Client: The target is a bacterial HTH arsR-type domain-containing protein.

Target sequence: MDRLVHPDLKDVSLAAALHALADPVRLDIIARLVECPCLNASTACAGGTPKSTISNHLNVLRAAGLVITTIEGRERINRLRCADFDARFPGLLKSVLANKA

Starting minibinder: SLVESESEKLFRKLLKVGAKEYKKLLKKGKLDDTDEVVDSFIKALKDNGVDDTYIGKAIISLLKNPDHREEVIDVFAEAAKKYADDDDDDDD

Modelled complex:
């Protein structure tokens, strides 16, 4: 299995974090992960979004330090890096989610 | 996607707007993190039609938060360095 690469949050710029948060599909994925902290790709998917598009969005979220993906049995499980992200960008995720919808 | 998305295009437009406003405020010697400076950035975003997007709303929310406004202004400062040639043409 290929190892997923997750950045050290000190290497993530605020601009990259904001870009990752500025897409309605990615915000929906994040909101789902807030409500249910360990989701595979199919359950992280909002209705109407193709699974290949969800995979690309997860790549962007991982690159921005928002998501960690682990292989657990036969599944890829996605979790928010809440503690690490909040330590790097205090209150950012909460502020962005408060403006969702 | 590795191809620039519509959201990425909107974010780049927002950065250029903020960079231009940053340069104006710097020239006036008014660059700090006061409510007046924040309002200038918010007005610039509204005047350029980028405030009513997901990224615009997020930026405005962060600018209104005293704990984050300096970080956002730093994003615009970095954008001002990146887009200097474009902004110089616009200042004529």
């Amino acid at each position: 299995m290929d190892r997923l690469v997750h950045p050290d949050l000190k290497d993530v710029s605020l601009a990259a974090a904001l870009h990752a948060l500025a897409d309605p599909v990615r915000l929906d994925i994040i909101a789902r992960l807030v409500e249910c902290p360990c989701l595979n790709a199919s359950t992280a998917c909002a209705g109407g979004t193709p699974k290949s598009t969800i995979s690309n969005h997860l790549n962007v979220l991982r690159a921005a330090g928002l998501v960690i993906t682990t292989i657990e049995g036969r599944e890829r499980i996605n979790r928010l890096r809440c503690a690490d992200f909040d330590a790097r960008f205090p209150g950012l995720l909460k502020s962005v989610l408060a403006n969702k919808a | 996607s590795l191809v620039e998305s519509e959201s990425e295009k909107l974010f780049r437009k927002l950065l250029k707007v903020g960079a231009k406003e940053y340069k104006k405020l710097l020239k006036k010697g008014k660059l700090d993190d006061t409510d007046e400076v924040v309002d200038s950035f918010i007005k610039a975003l509204k005047d350029n039609g980028v405030d009513d997007t997901y990224i615009g709303k997020a930026i405005i929310s962060l600018l209104k938060n005293p704990d984050h406004r300096e970080e956002v202004i730093d994003v615009f400062a970095e954008a001002a360095k990146k887009y200097a040639d474009d902004d110089d043409d616009d200042d004529d």

Consultant: All structures and outcomes here come from computation rather than experiment.

Client: How does predicted affinity change on mutating the binder's glutamate 8 to glutamine and serine 61 to aspartate?

Consultant: It rises, and both mutations are kept. Glu8 only grazes target His19, whereas Gln8 hydrogen-bonds to target Asp23. A neutral amide plausibly suits that acidic neighbour better, though the two mutations are not separated. Asp61, like the serine, brushes target Ser95.

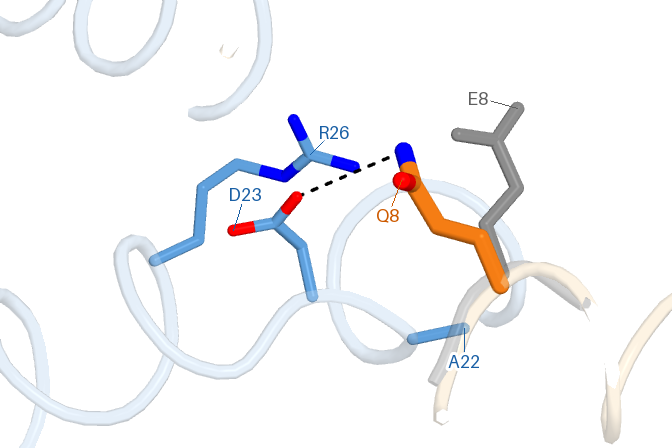
Glutamate 8 to glutamine near target Ala22, Asp23 and Arg26, with the old side chain gray, the new one orange and target residues blue. Each close-up shows one of several predicted models, with close polar atoms joined by dashes; the description keeps to bonds found in a majority of the models.

Client: How would serine 1 to alanine, aspartate 61 to glycine and valine 75 to isoleucine change the interaction?

Consultant: They are predicted to weaken it, so they are dropped. Position 1 has no lasting contact either way, Gly61 loses target Ser95, and Ile75 keeps target Leu14 but loses Ala15. Either loss could matter.

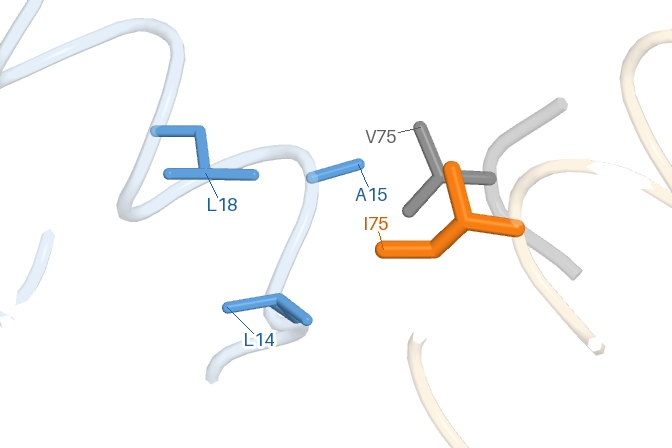
Valine 75 to isoleucine, with target Leu14, Ala15 and Leu18.

Client: How does histidine 68 to methionine fare against the best design so far?

Consultant: It fares better in the predictions and is kept. In this binder loop, histidine rests against target Pro90, while methionine also reaches Leu14 and Phe89. Its flexible, nonpolar chain seems well suited to that hydrophobic patch.

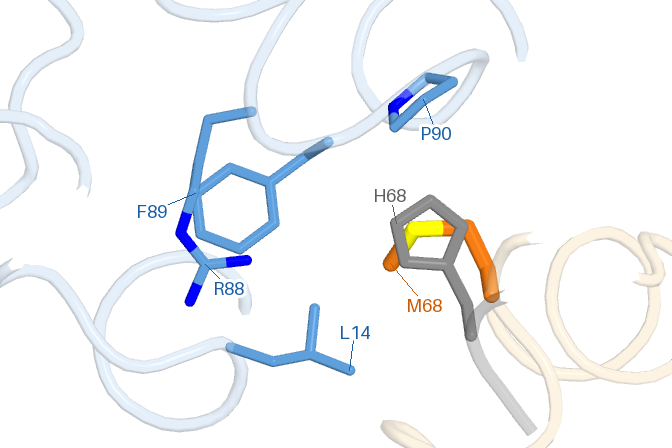
Histidine 68 to methionine, with target Leu14, Phe89 and Pro90.

Client: Are aspartate 61 to serine, methionine 68 to asparagine and alanine 79 to leucine likely to strengthen binding?

Consultant: No, predicted binding is far weaker, and none is kept. Asp61 by now hydrogen-bonds to target Ser95, and serine loses that bond. The shorter, polar Asn68 leaves target Leu14 and only skims Phe89 and Pro90. Position 79 makes no steady contact, so the other two are likelier causes.

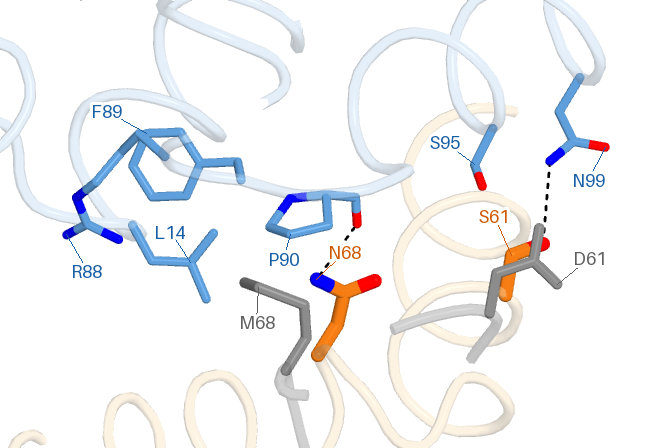
Methionine 68 to asparagine and aspartate 61 to serine, with target Leu14, Phe89, Pro90 and Ser95.

Client: Would serine 7 to alanine with glutamate 71 to valine gain or lose affinity?

Consultant: The pair is expected to lose a great deal and is discarded. Ala7 settles against target Ala22, which serine only brushes. Val71 retains target Leu14 but cannot form glutamate's salt bridge to target Arg88, which is probably the main cost.

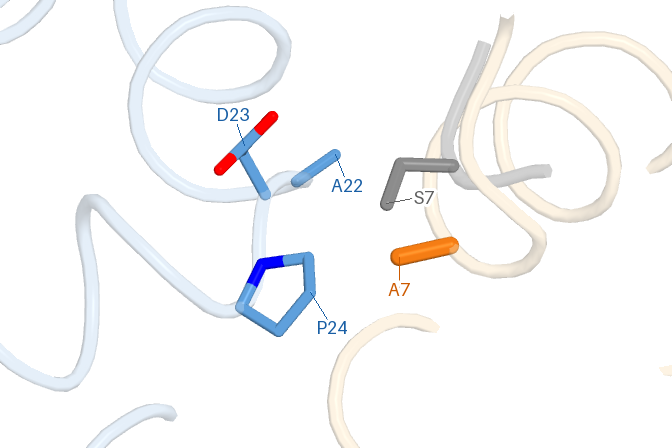
Serine 7 to alanine, with target Ala22, Asp23 and Pro24.

Client: Describe the change in predicted affinity from alanine 58 to lysine.

Consultant: It falls sharply, so alanine stays. Ala58, on the binder's third helix, sits against target Val96. The lysine variant cannot be placed reliably on the target, perhaps because a long, charged chain does not fit this nonpolar spot.

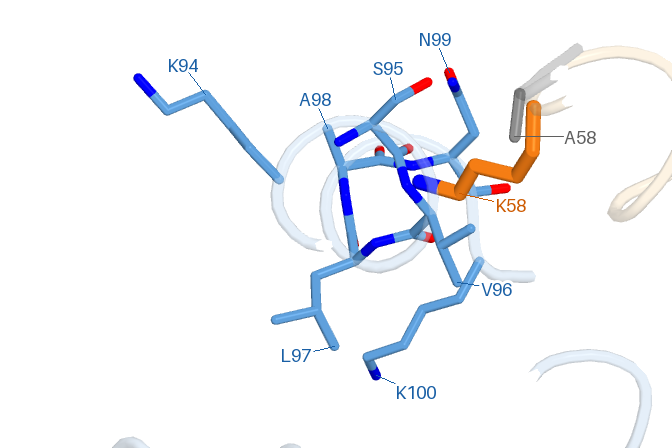
Alanine 58 to lysine, overlaid on the earlier pose near target Ser95, Val96 and Asn99.

Client: What would isoleucine 55 to tyrosine do to the interaction?

Consultant: It is predicted to weaken it and is dropped. Ile55 lightly touches target Leu18 and Ala22. Tyrosine presses on Ala22 alone, and binder Tyr54 loses target Lys100, suggesting that the bulky ring unsettles its neighbour.

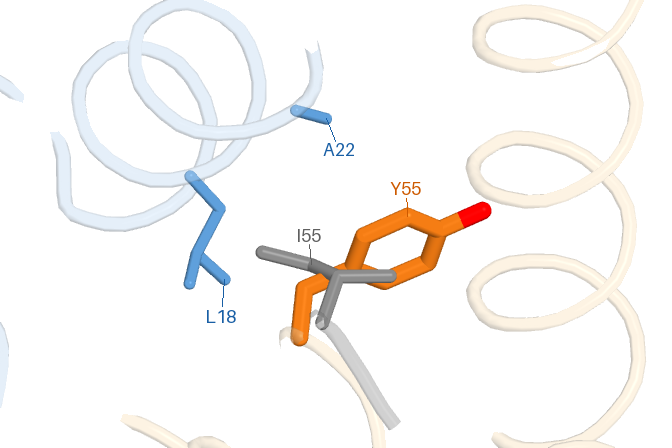
Isoleucine 55 to tyrosine, with target Leu18 and Ala22.

Client: How does tyrosine 54 to isoleucine compare with the best design so far?

Consultant: It fares about equally in the predictions, so tyrosine stays. Isoleucine gives up target Ala22 and the hydrogen bonds to the backbone of target Leu21 and Asp23, but still meets Leu27, Val96, Asn99 and Lys100. Binder Ile55 also gains target Leu21. The bonds appear dispensable when enough packing remains.

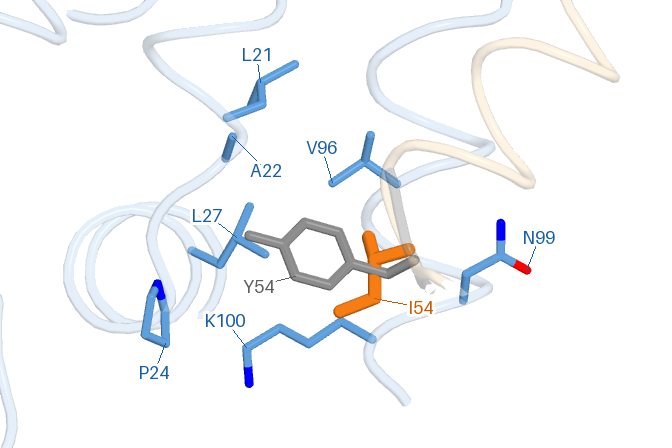
Tyrosine 54 to isoleucine, with target Leu21, Leu27, Val96 and Lys100.

Client: Is phenylalanine 11 to glutamine with valine 72 to isoleucine likely to strengthen binding?

Consultant: No, modelled binding weakens, and both are dropped. On the binder's first helix, Phe11 lies against target Leu18 and His19. Gln11 hydrogen-bonds to His19 and meets Ala22 but loses Leu18, as does binder Ile59. Ile72 sits more closely on target Leu14 than valine does, apparently without compensating.

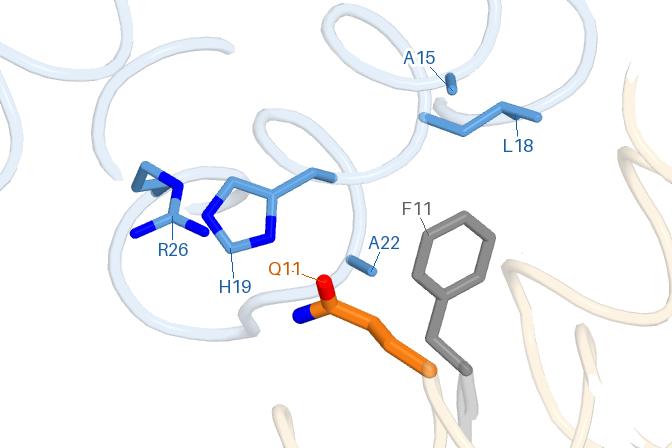
Phenylalanine 11 to glutamine, with target Leu18, His19 and Ala22.

Client: Assess whether lysine 57 to leucine with alanine 58 to valine gains or loses affinity.

Consultant: Likely neither; predicted affinity holds, and the pair is not adopted. Leu57 meets target Asn99 just as lysine does, so the charge there seems unimportant. Val58 keeps target Val96 and adds Ser95, with no evident net benefit.

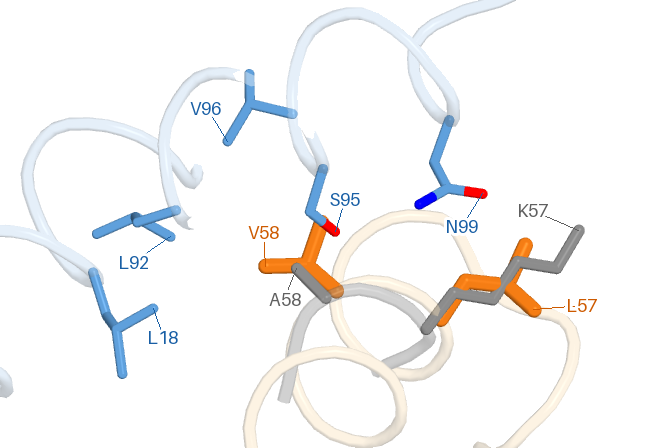
Alanine 58 to valine and lysine 57 to leucine, with target Ser95, Val96 and Asn99.

Client: What happens to predicted affinity with serine 7 to methionine and valine 72 to threonine?

Consultant: It rises, and both are carried forward. Ser7 only skims target Ala22, Asp23 and Pro24, whereas Met7 makes firm contact with Ala22. Thr72, like valine, hardly reaches target Leu14. The contacts point toward methionine, but this trial does not isolate it.

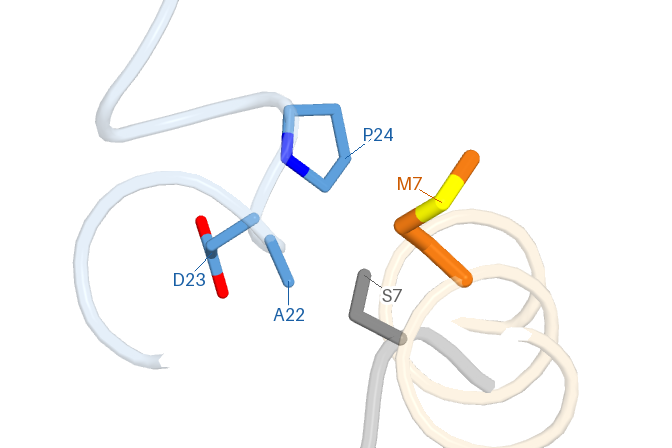
Serine 7 to methionine, with target Ala22, Asp23 and Pro24.

Client: How would methionine 7 to valine, tyrosine 54 to histidine and threonine 72 to phenylalanine affect the interaction?

Consultant: They are predicted to weaken it greatly and are discarded. His54 loses tyrosine's backbone hydrogen bonds and its hold on target Leu27, Val96 and Lys100. The binder shifts, and its Asp61 no longer bonds to target Ser95. Val7 adds target Leu27 and Phe72 leans on Leu14, but these gains seem small beside the disruption.

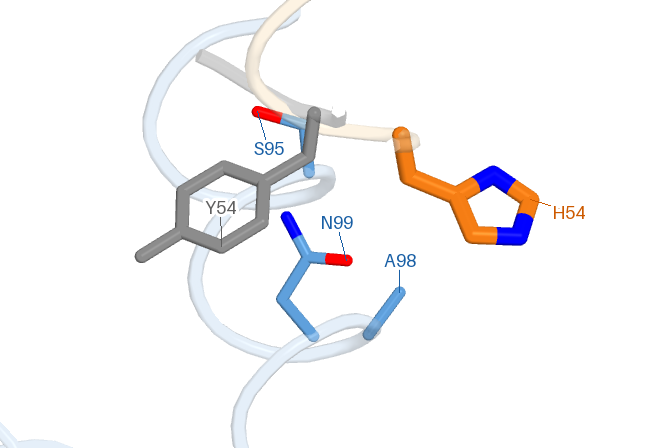
Tyrosine 54 to histidine, with the old binder overlaid on the new pose near target Ser95, Ala98 and Asn99.

Client: How does alanine 58 to isoleucine fare against the best design so far?

Consultant: About equally, by prediction, so it is not adopted. Isoleucine firms up alanine's now faint contact with target Val96, and binder Met7 spreads onto target Asp23, Pro24 and Leu27. However, binder Tyr54 loses its backbone hydrogen bonds, so gains and losses may cancel.

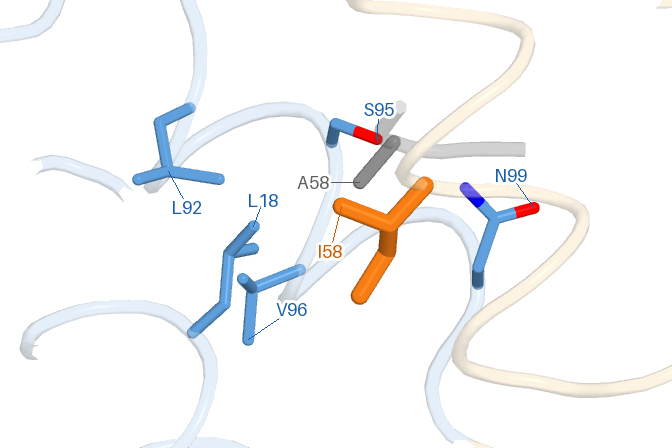
Alanine 58 to isoleucine, with target Leu92, Ser95 and Val96.

Client: Is isoleucine 59 to valine likely to strengthen binding?

Consultant: No, it is predicted to be neutral, and isoleucine stays. Both side chains rest on target Leu18, so the extra carbon seems to add little.

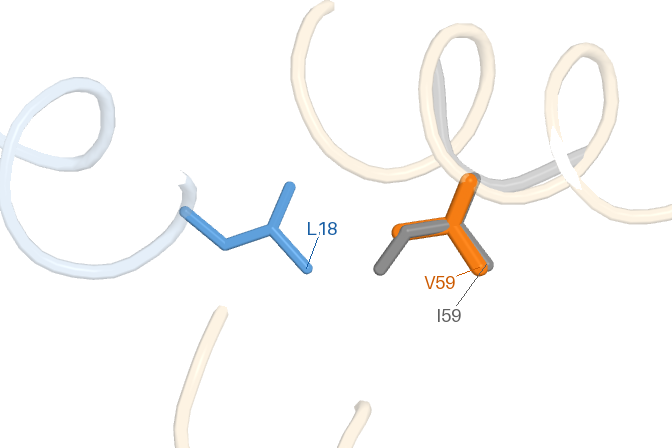
Isoleucine 59 to valine, with target Leu18.

Client: Would glutamate 4 to methionine with tyrosine 54 to phenylalanine gain or lose affinity?

Consultant: The pair is expected to lose affinity and is dropped. Neither residue at position 4 holds a contact. Phe54 lacks the hydroxyl for the backbone bonds and here keeps only target Asn99, leaving Leu27, Val96 and Lys100. That probably outweighs the wider reach of binder Met7 in this variant.

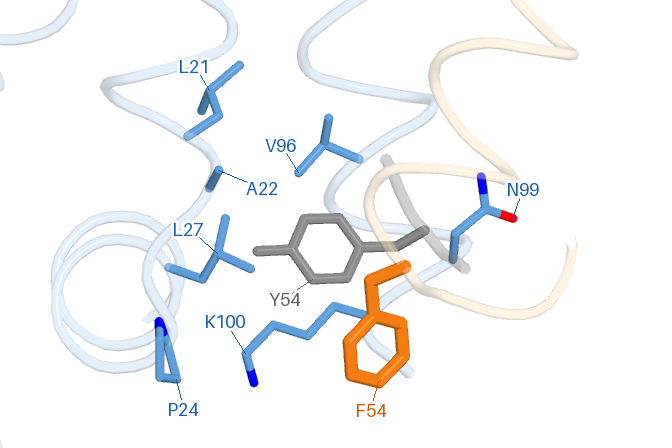
Tyrosine 54 to phenylalanine, with target Leu27, Val96, Asn99 and Lys100.

Client: Describe how predicted affinity responds to tyrosine 54 to phenylalanine, isoleucine 55 to methionine and alanine 58 to isoleucine.

Consultant: It rises, and all three are kept. This time Phe54 retains target Leu27, Val96, Asn99 and Lys100. Met55 lies against target Leu18 and Ala22, replacing isoleucine's glancing contacts. Ile58 meets target Val96, and binder Met7 extends to target Asp23, Pro24 and Leu27. Since Ile58 alone is neutral and Phe54 also appears in a poorer variant, the gain may come from Met55 or from how the three fit together.

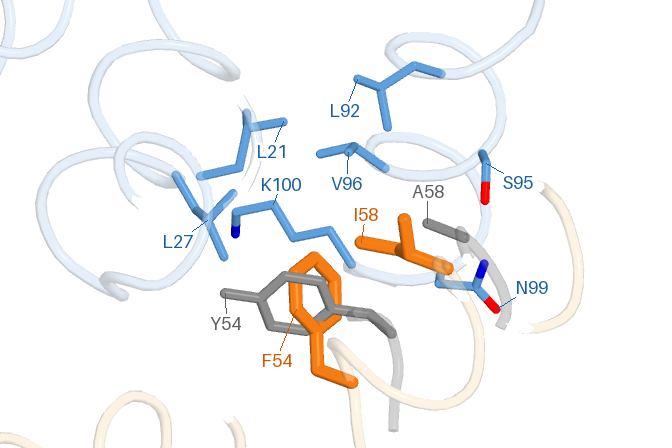
Tyrosine 54 to phenylalanine and alanine 58 to isoleucine, with target Leu27, Val96, Asn99 and Lys100.

Client: How would phenylalanine 54 to valine, isoleucine 58 to threonine and leucine 62 to phenylalanine change the interaction?

Consultant: They are predicted to weaken it, and none is kept. The smaller Val54 loses target Leu27 and Val96. Thr58 adds a hydrogen bond to target Asn99, and Phe62 adds target Phe89, Pro90 and Gly91. Yet the ring may crowd the binder's loop, where Asn65 and Asp67 lose target Pro90 and Met68 loses target Leu14.

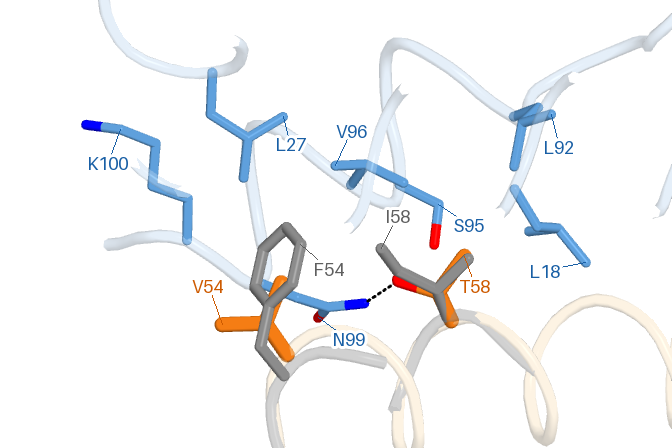
Phenylalanine 54 to valine and isoleucine 58 to threonine, with target Leu27, Val96 and Asn99.

Client: How does phenylalanine 54 to tyrosine with methionine 55 to glutamine compare with the best design so far?

Consultant: It fares worse in the predictions and is dropped. Tyr54 keeps the ring's contacts and adds a hydrogen bond to the backbone of target Val96. Gln55 keeps target Ala22 but loses Leu18, a likely cost of putting a polar amide beside a leucine.

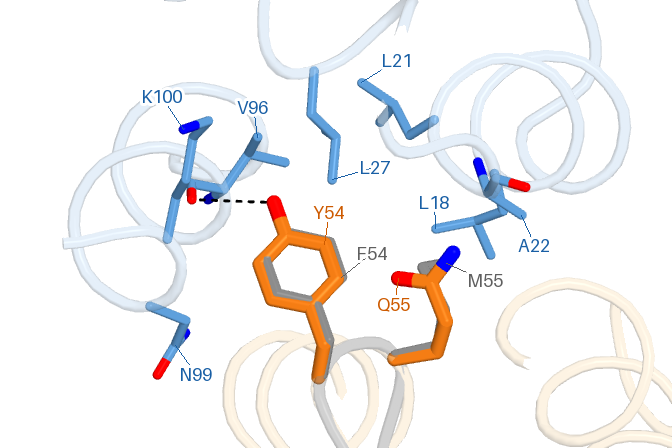
Phenylalanine 54 to tyrosine and methionine 55 to glutamine, with target Leu18, Ala22 and Val96.

Client: Assess whether methionine 7 to valine, glutamine 8 to histidine and methionine 55 to tyrosine gain or lose affinity.

Consultant: They are expected to lose heavily and are discarded. Val7 and Tyr55 each keep only target Ala22, and His8 loses glutamine's hydrogen bond to target Asp23. Binder Glu4 also ends up near Asp23, where like charges may repel. Any of these could contribute.

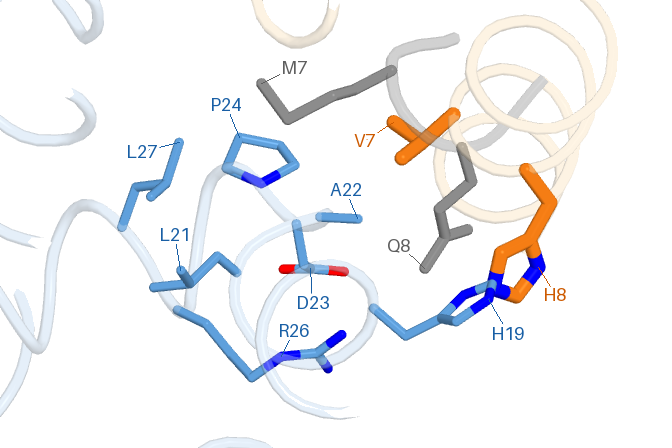
Methionine 7 to valine and glutamine 8 to histidine, with target His19, Ala22, Asp23 and Pro24.

Client: Which design is best overall?

Consultant: The one combining Met7, Gln8, Phe54, Met55, Ile58, Asp61, Met68 and Thr72. It is predicted to bind far better than the starting design, and its interface is modelled with confidence.

Final sequence: SLVESEMQKLFRKLLKVGAKEYKKLLKKGKLDDTDEVVDSFIKALKDNGVDDTFMGKIIIDLLKNPDMREETIDVFAEAAKKYADDDDDDDD

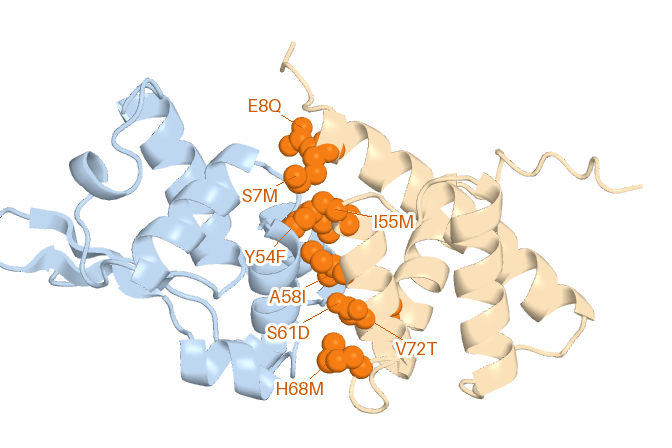
The final complex, with the target pale blue, the binder pale orange and side chains that differ from the start as orange spheres.

Client: What does this target want from a binder?

Consultant: The predictions favor broad nonpolar contact. Binder Phe11 and Met55 cover target Leu18 and Ala22, while Met7 stretches across target Ala22, Asp23, Pro24 and Leu27. Position 54 suits a sizeable hydrophobic side chain spanning target Leu27, Val96, Asn99 and Lys100, and position 58 accepts alanine, valine or isoleucine against Val96. Binder Leu62, Met68 and Val75 surround target Leu14. Met68, which also reaches target Phe89 and Pro90, is the only gain traced to a single mutation.

They also favor a few polar partners: binder Gln8 for target Asp23, Asp61 for target Ser95 and Asn99, and Glu71 for target Arg88.

They disfavor lysine at binder position 58 and tyrosine at 55. Less certainly, because these come with other mutations, they disfavor glutamine at 11 or 55, histidine or valine at 54, asparagine at 68, and removing those polar partners. Variants that gain a hydrogen bond while giving up nonpolar contact repeatedly fare worse, so the predictions favor preserving that contact first.